# Designing a minibinder against ComK

This site on competence protein ComK from Bacillus aquiflavi poses a mixed chemical problem. It combines a strand edge with exposed backbone, a helix rich in aromatic side chains, and scattered charges, all to be met by an 87-residue binder. Every structure here is predicted, and every verdict on binding is computed from those structures rather than measured.

Target: MVVKENYLISTSTMGLKEALHPEYETIIYDQKGTYYSKKKAVDLLNEACILKDGADYSGKVKAIRTVLEYTKKTPLIISLQESIYTFPTKSPDHFDCRWVFPQHIYKYDDKNGKNRVIFNNGEQFDINCSPYTFRKQWYRSSHCIIYYSKPSKIQIVVKE

Starting binder, the initial lead: QKPKPDDPTIRIVLHKSKIPGRETIKASIYLIKDNNVRPLSSFDADDLEKLFADFKPDDYDDGDLEDILAAVLFAIQQVRQFLKEKQ

Predicted complex (target, then binder):
Amino acid sequence: MVVKENYLISTSTMGLKEALHPEYETIIYDQKGTYYSKKKAVDLLNEACILKDGADYSGKVKAIRTVLEYTKKTPLIISLQESIYTFPTKSPDHFDCRWVFPQHIYKYDDKNGKNRVIFNNGEQFDINCSPYTFRKQWYRSSHCIIYYSKPSKIQIVVKE
Amino acid sequence: QKPKPDDPTIRIVLHKSKIPGRETIKASIYLIKDNNVRPLSSFDADDLEKLFADFKPDDYDDGDLEDILAAVLFAIQQVRQFLKEKQ
Repeated sequence: MVVKENYLISTSTMGLKEALHPEYETIIYDQKGTYYSKKKAVDLLNEACILKDGADYSGKVKAIRTVLEYTKKTPLIISLQESIYTFPTKSPDHFDCRWVFPQHIYKYDDKNGKNRVIFNNGEQFDINCSPYTFRKQWYRSSHCIIYYSKPSKIQIVVKE
Repeated sequence: QKPKPDDPTIRIVLHKSKIPGRETIKASIYLIKDNNVRPLSSFDADDLEKLFADFKPDDYDDGDLEDILAAVLFAIQQVRQFLKEKQ
């Protein structure tokens, strides 16, 4: 068990999950390893929002709700400059709300009774919402980061 | 006003993916800005199709949404064409 007392969400953060432990609140799935934190997932997110983008979690959620009308399970952009963004699997006030960082998704596997993400580094992350909800949240979060990136054009490339 | 050296561009790359037990087409989404290429997300063909089967335009702002819709629908069409040509 590796404990991180001052973990800061970064481009290497892949997922946040409830620890269900007497001393720890959150299991952090990072490209470099799996860590435990005494901080709740929302507190980790809030600290990262403040340090990386200068606006707190609540302000960022309110902005997305106002602009894009995603009022439940609202996706979060932690850093626009670094393209760090995430979505919750459930309402953030639920003890088992999990957060997925779409940049790290290699595959979503919902076949044969499975419901899990496989990250680019091979780690598996169990999903606790319906496949419909997961795909909807995945789209909504991708829409958020694309919308706020203000692209001037979209290119499609076919590669063999 | 002269050049914005890198106007932000969304690039969607369609490529063959090797997934255990089954090969499929994958759409990888990148942000290109200031000479950086940054991965944003990726979807396989089934996820793109399921995503757009349930899409409701009224749930989203229409300007940037139309560009995203065009890109993803085009990606789905490319995936279908690619799979058809492999037979």

## The third strand and the N-terminal loop

Round 1 makes L40A+D46E+I68T+A71G. Binder L40 touches target I145 and hydrogen-bonds through its backbone to target Y85. I68 contacts target I146, A71 grazes target I154 and I156, and D46 has no regular partner. This variant's predicted binding is far weaker than the lead's. No reliable complex emerges. Trimming several nonpolar side chains together may remove too much hydrophobic surface.

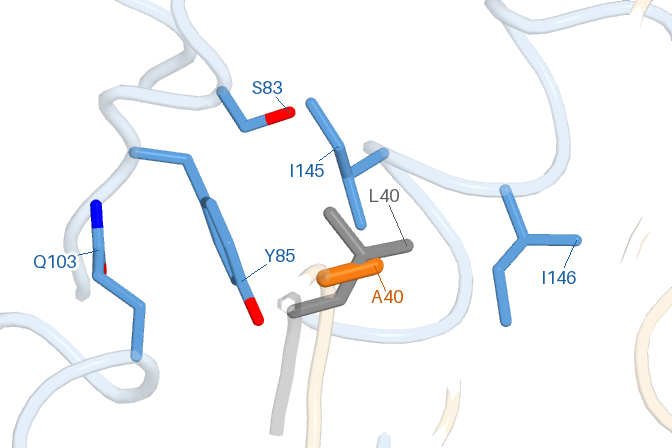
L40A near target Y85, Q103 and I145, with the old side chain gray, the new one orange and target residues blue. Only one of the repeated predictions is pictured each time, with dashes for its possible hydrogen bonds; the text goes by what most predictions agree on, which may be fewer bonds.

Round 2 makes P8E+H15F+K18M+R38K. Binder P8 rests against target K150 and hydrogen-bonds to S152, while R38 hydrogen-bonds to target Q81 and S83. H15 brushes target K159, and K18 is free. Engagement with the target likely fades sharply. The model cannot place the binder with confidence, so proline's lost rigidity and arginine's lost hydrogen bonds are only suspects.

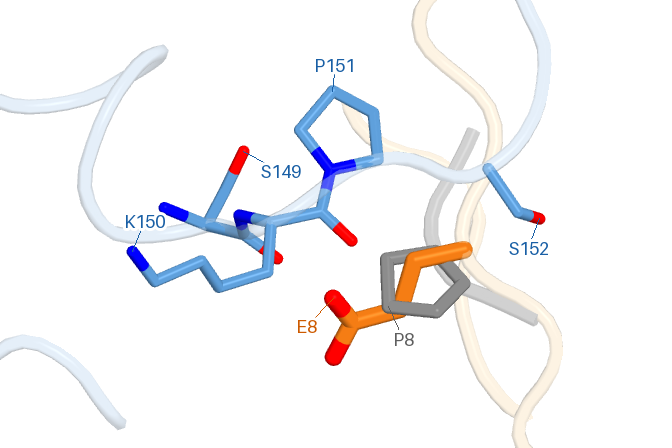
P8E beside target K150, P151 and S152.

## Facing the target's aromatic helix

Round 3 makes L69F, where the binder's third helix has a leucine with no lasting target contact. With the current lead as the baseline, L69F raises predicted affinity and is carried forward. F69 reaches target Y139, H143 and I146. The larger, flat ring probably fills space along the target helix that leucine leaves open.

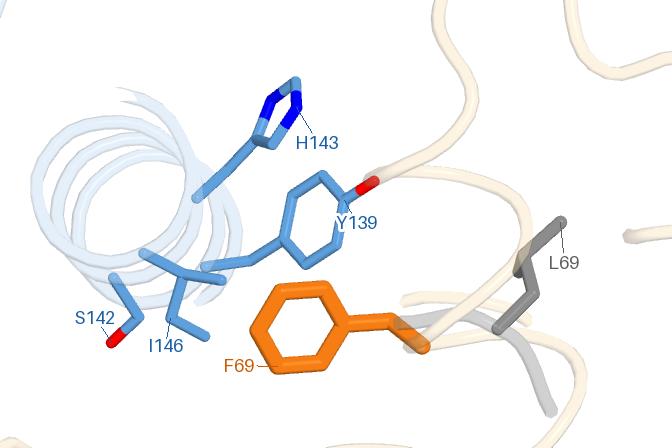
L69F among target Y139, S142, H143 and I146.

Round 4 makes L65T+F69Y. Binder L65 lies against target H143 and Y147, near the F69 patch. From what the model says, the pair likely diminishes binding, and the lead stands. T65 loses target Y147, and Y69 loses target H143. Tyrosine's hydroxyl may be awkward to bury here, though either substitution could contribute.

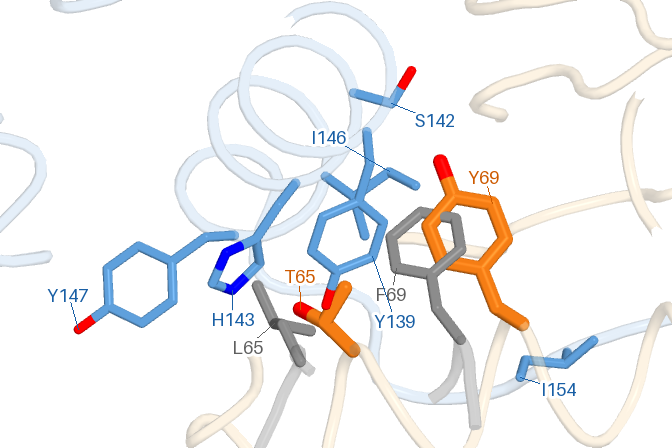
F69Y and L65T facing target Y139, H143, I146 and Y147.

Round 5 makes K26R+F43I+L65V+E66I. Binder K26 skims target Y106, F43 contacts target W138, Y139 and S142, L65 meets target H143 and Y147, and E66 brushes target Y139. With these introduced, computed affinity holds steady, and none is kept. R26 hydrogen-bonds to the target Y106 backbone, I43 retains only W138, and V65 trades Y147 for Y139. Gains and losses may cancel.

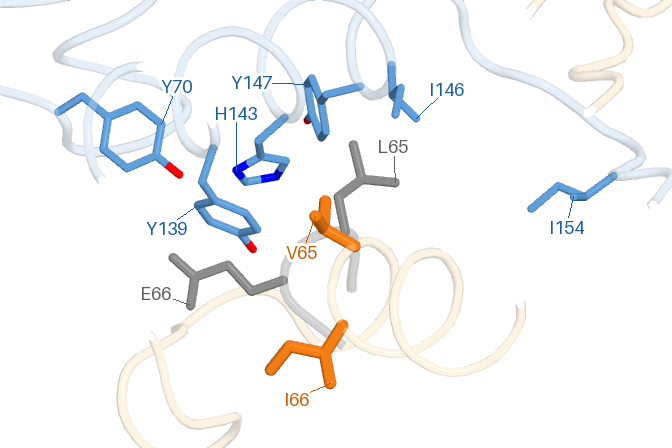
L65V and E66I near target Y139, H143 and Y147.

## The binder's sheet and its helical neighbors

Round 6 makes K26R alone, replacing the second-strand lysine that skims target Y106. Predicted binding is on par with that of the current lead, which stays. Arginine again lies against target Y106 and hydrogen-bonds to its backbone. An exposed hydrogen bond may merely replace one with water.

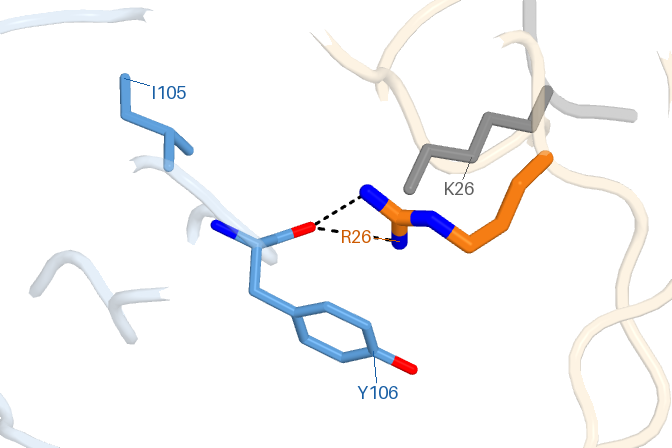
K26R beside target I105 and Y106.

Round 7 makes T9V+I10L+V13I+L65S. In the binder's first strand, T9 touches target K153 and Q155, I10 touches target I146, P151 and I154, and V13 touches target K159. L65 still meets target H143 and Y147. Engagement likely remains steady, so the lead is unchanged. The conservative strand substitutions keep their partners, while S65 loses contact altogether. Position 65 therefore seems dispensable, which points toward F69Y in round 4.

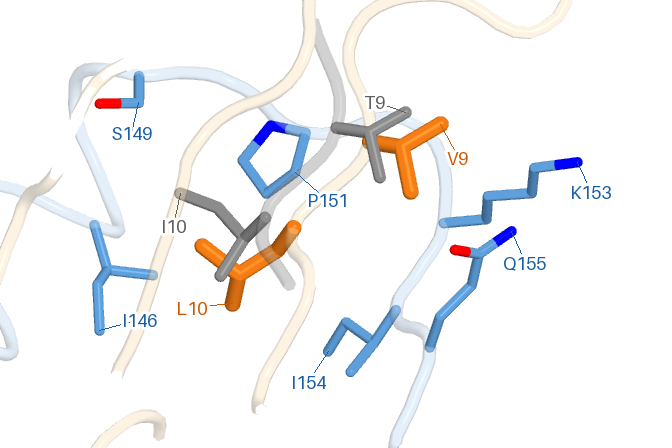
I10L and T9V near target I146, P151, K153, I154 and Q155.

Round 8 makes P39V, at a third-strand residue whose backbone hydrogen-bonds to target Q103. Against the current lead, P39V keeps predicted affinity at baseline and is set aside. Valine preserves that bond, presumably because it does not depend on the side chain.

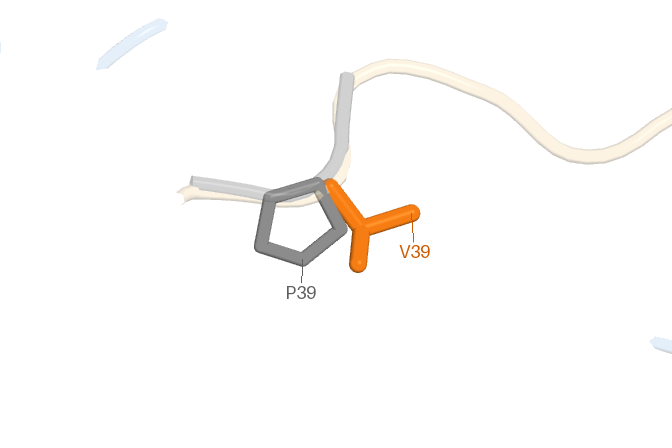
P39V, with no target residue close enough to draw.

Round 9 makes T9V+V13I+K26R+I68P. Binder T9, V13 and K26 have the partners just described, and I68, at the start of the third helix, now contacts target I154. According to the model, the combination likely enhances binding greatly, and it becomes the current lead. P68 nestles against target I146, Y147 and P151, and binder K16 gains backbone pairing with target K159. V9 and I13 keep their contacts, and R26 bonds to target Y106.

Proline suits a helix's first turn and offers a compact nonpolar ring. Because the other substitutions appeared in neutral rounds, I68P is the likeliest contributor, but it is never tested alone.

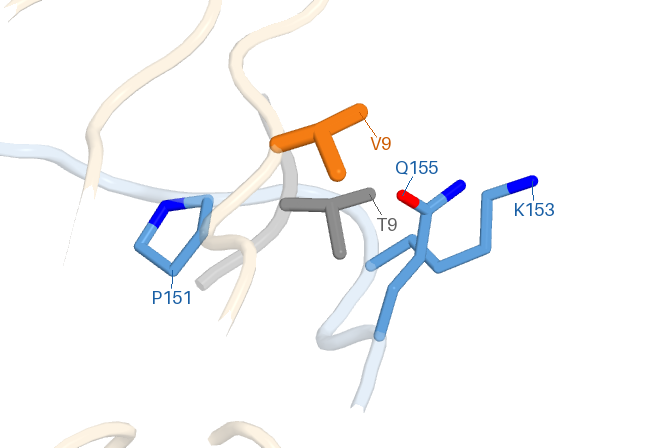
T9V beside target P151, K153 and Q155.

## The third helix and adjoining strands

Round 10 makes V9E+F69N. Binder V9 contacts target K153 and Q155, and F69 spans target Y139, S142, H143 and I146. With the pair introduced, computed affinity falls steeply. E9 retains only K153, without a salt bridge, and N69 only H143. A small polar amide probably cannot cover this patch, consistent with round 3, although V9E may share the cost.

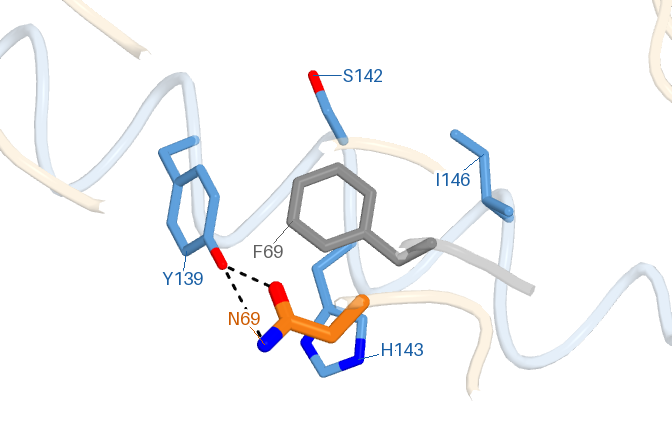
F69N facing target Y139, S142, H143 and I146.

Round 11 makes L31A+L40K+V72N+L73V. Binder L31 touches target S149, and the L40 backbone bonds to target Y85. V72 contacts target I146 and I154, and L73 contacts target Y139. Predicted binding is much weaker than the current lead's, with no dependable docked structure. Shrinking these nonpolar residues or making them polar could damage both the interface and the binder's own core.

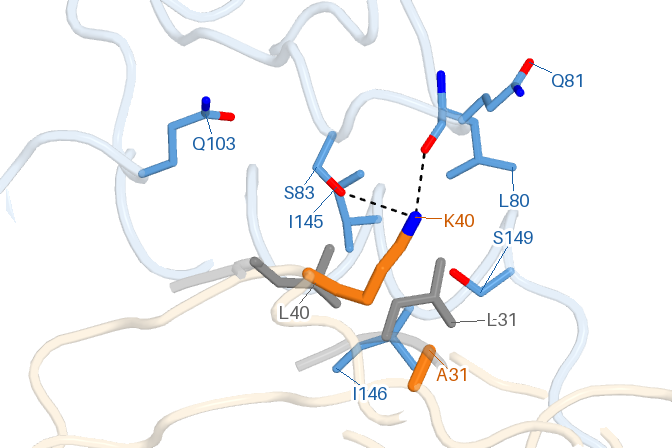
L40K and L31A near target S83, Q103, I145 and S149.

## Along the target's terminal strand

Round 12 makes L14W+A71Q. Binder L14 contacts target I156 and V158 and pairs its backbone with V157 and K159, while A71 grazes target I154. Engagement likely intensifies, and both substitutions enter the lead. W14 keeps the pairing and V158 but loses I156, Q71 remains marginal, and binder R11 regains target V157. These contacts do not clearly explain the gain or assign it to either substitution.

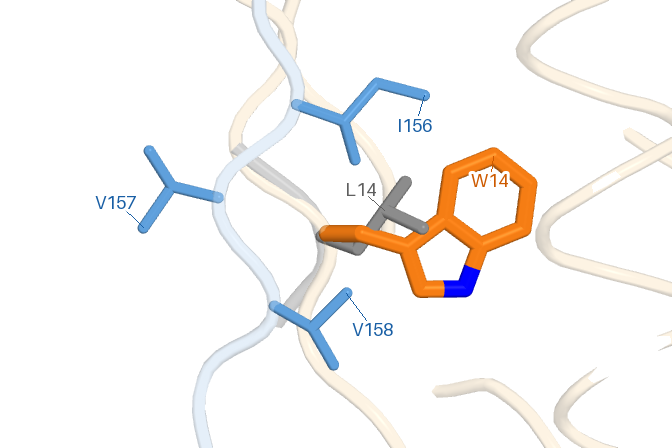
L14W beside target I156, V157 and V158.

Round 13 makes I10L+R26L+V37E+V79T. Binder I10 sits among target I146, P151 and I154, R26 bonds to target Y106, V79 touches target I156, and V37 has no steady partner. Relative to the current lead, the set lowers predicted affinity. L10 keeps its contacts and E37 gains none, but L26 loses Y106 and T79 only skims I156 and V158. Binder K16 also loses its bonds to target K159 and E160. Looser packing near the strand's end may contribute.

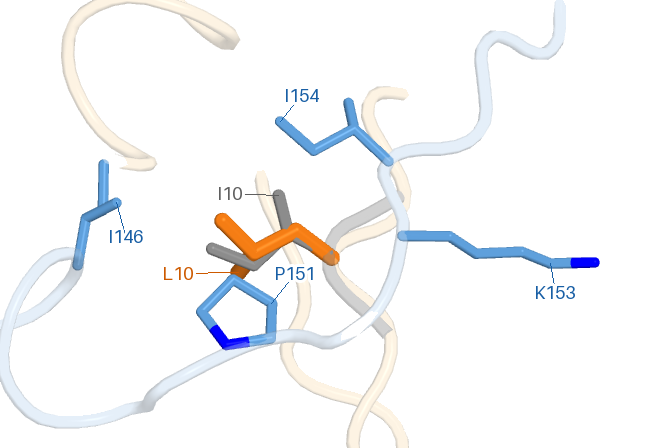
I10L among target I146, P151, K153 and I154.

Round 14 makes P8I+I10D+L40T+K50Y. Binder P8 and I10 hold the target segment from K150 to Q155, L40 bonds to target Y85, and K50 forms a salt bridge with target D110. The model suggests that binding is greatly diminished, and it finds no trustworthy arrangement. Aspartate at position 10 would bury a charge where isoleucine and leucine both fit, a plausible cause among several.

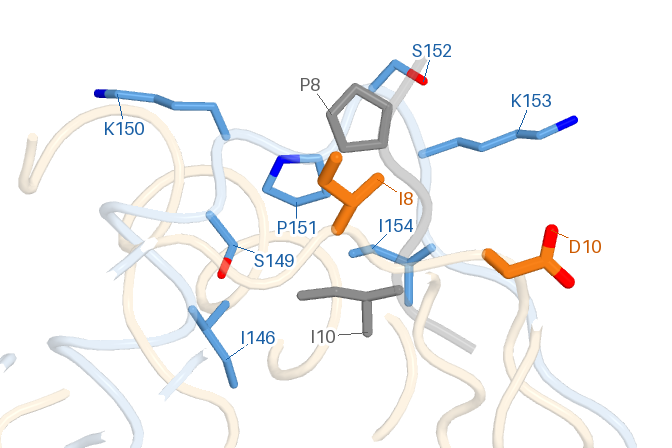
I10D and P8I overlaid on the earlier design's pose, near target I146, K150, P151 and I154.

Round 15 makes R26Y+A75V. Binder R26 bonds to target Y106, and A75 lies against target I156. With these introduced, predicted affinity drops markedly. Y26 has no stable contact, V75 still touches I156, and binder I10 loses target I146. Valine may crowd a tight junction, though leucine and tyrosine at position 26 both accompany declines, so that position may matter too.

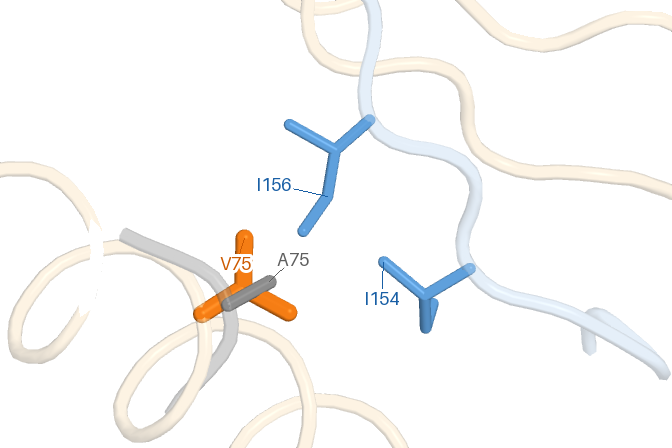
A75V beside target I154 and I156.

Round 16 makes R11K+K16I. Binder R11 hydrogen-bonds to target Q155 and touches V157. K16 contacts target V158, pairs with the K159 backbone and forms a salt bridge with E160. Predicted binding matches that of the current lead, which is retained. K11 loses the hydrogen bond and I16 the salt bridge, yet backbone pairing survives. These polar side-chain contacts apparently add little.

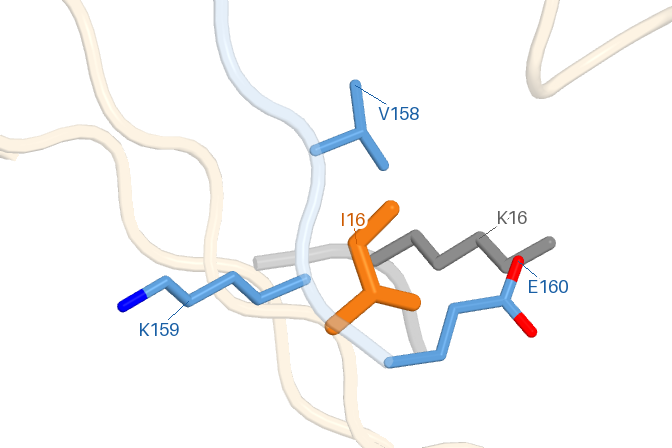
K16I near target V158, K159 and E160.

## Around target W138 and Y139

Round 17 makes F43Y+K50W+L51N+P68A. Binder F43 touches target W138, K50 pairs with target D110, L51 contacts target R135, W138 and Y139, and P68 meets target I146, Y147 and P151. Engagement likely fades severely, and the model settles on no credible complex. Added polarity against the aromatic helix, the lost salt bridge and the lost proline could each contribute.

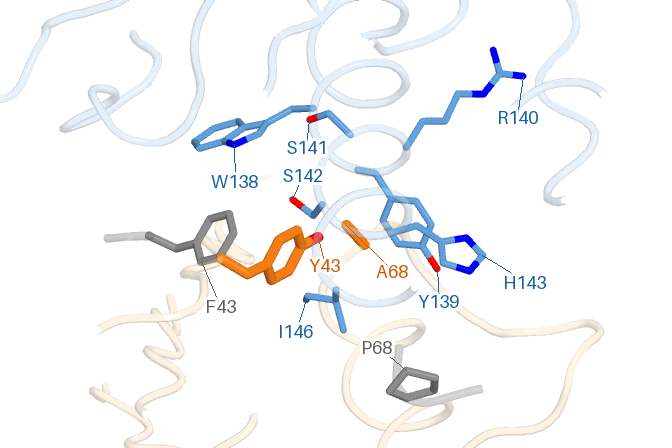
P68A and F43Y overlaid on the earlier design's pose, near target W138, Y139, H143 and I146.

## What this target wants

The best design is the round 12 lead, carrying T9V+V13I+L14W+K26R+I68P+L69F+A71Q. Its interface is confidently modelled, and its predicted binding far exceeds that of the start.

Final binder: QKPKPDDPVIRIIWHKSKIPGRETIRASIYLIKDNNVRPLSSFDADDLEKLFADFKPDDYDDGDLEDPFAQVLFAIQQVRQFLKEKQ

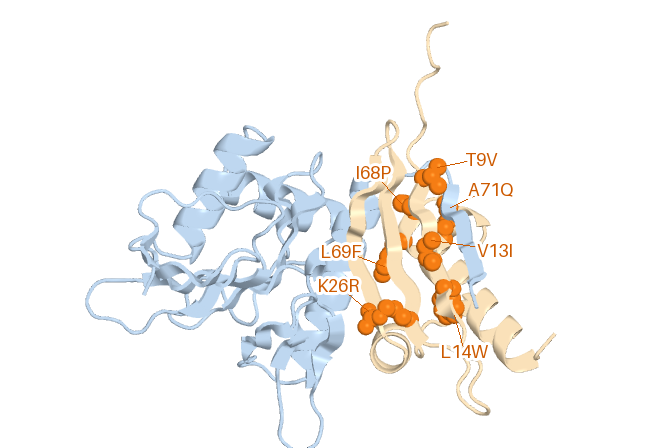
The final complex, with the target pale blue, the binder pale orange and the substituted side chains as orange spheres.

The predictions favor a binder strand that pairs, through positions 8 to 16, with the target backbone from S152 to K159. Isoleucine or leucine suits binder position 10, and tryptophan at 14 is favored together with glutamine at 71.

They also favor nonpolar cover for target W138, Y139, H143 and I146. Phenylalanine at binder position 69 has the clearest support, followed by proline at 68, with L51, V72 and L73 completing the surface. Binder positions 11, 16, 39 and 65 appear more forgiving, and arginine or lysine serves at 26.

The predictions discourage polar or charged groups at binder positions 10, 40, 51, 69 and 72, extra bulk at 75, and replacing P8. Those cautions come from combined substitutions, so the individual costs remain uncertain.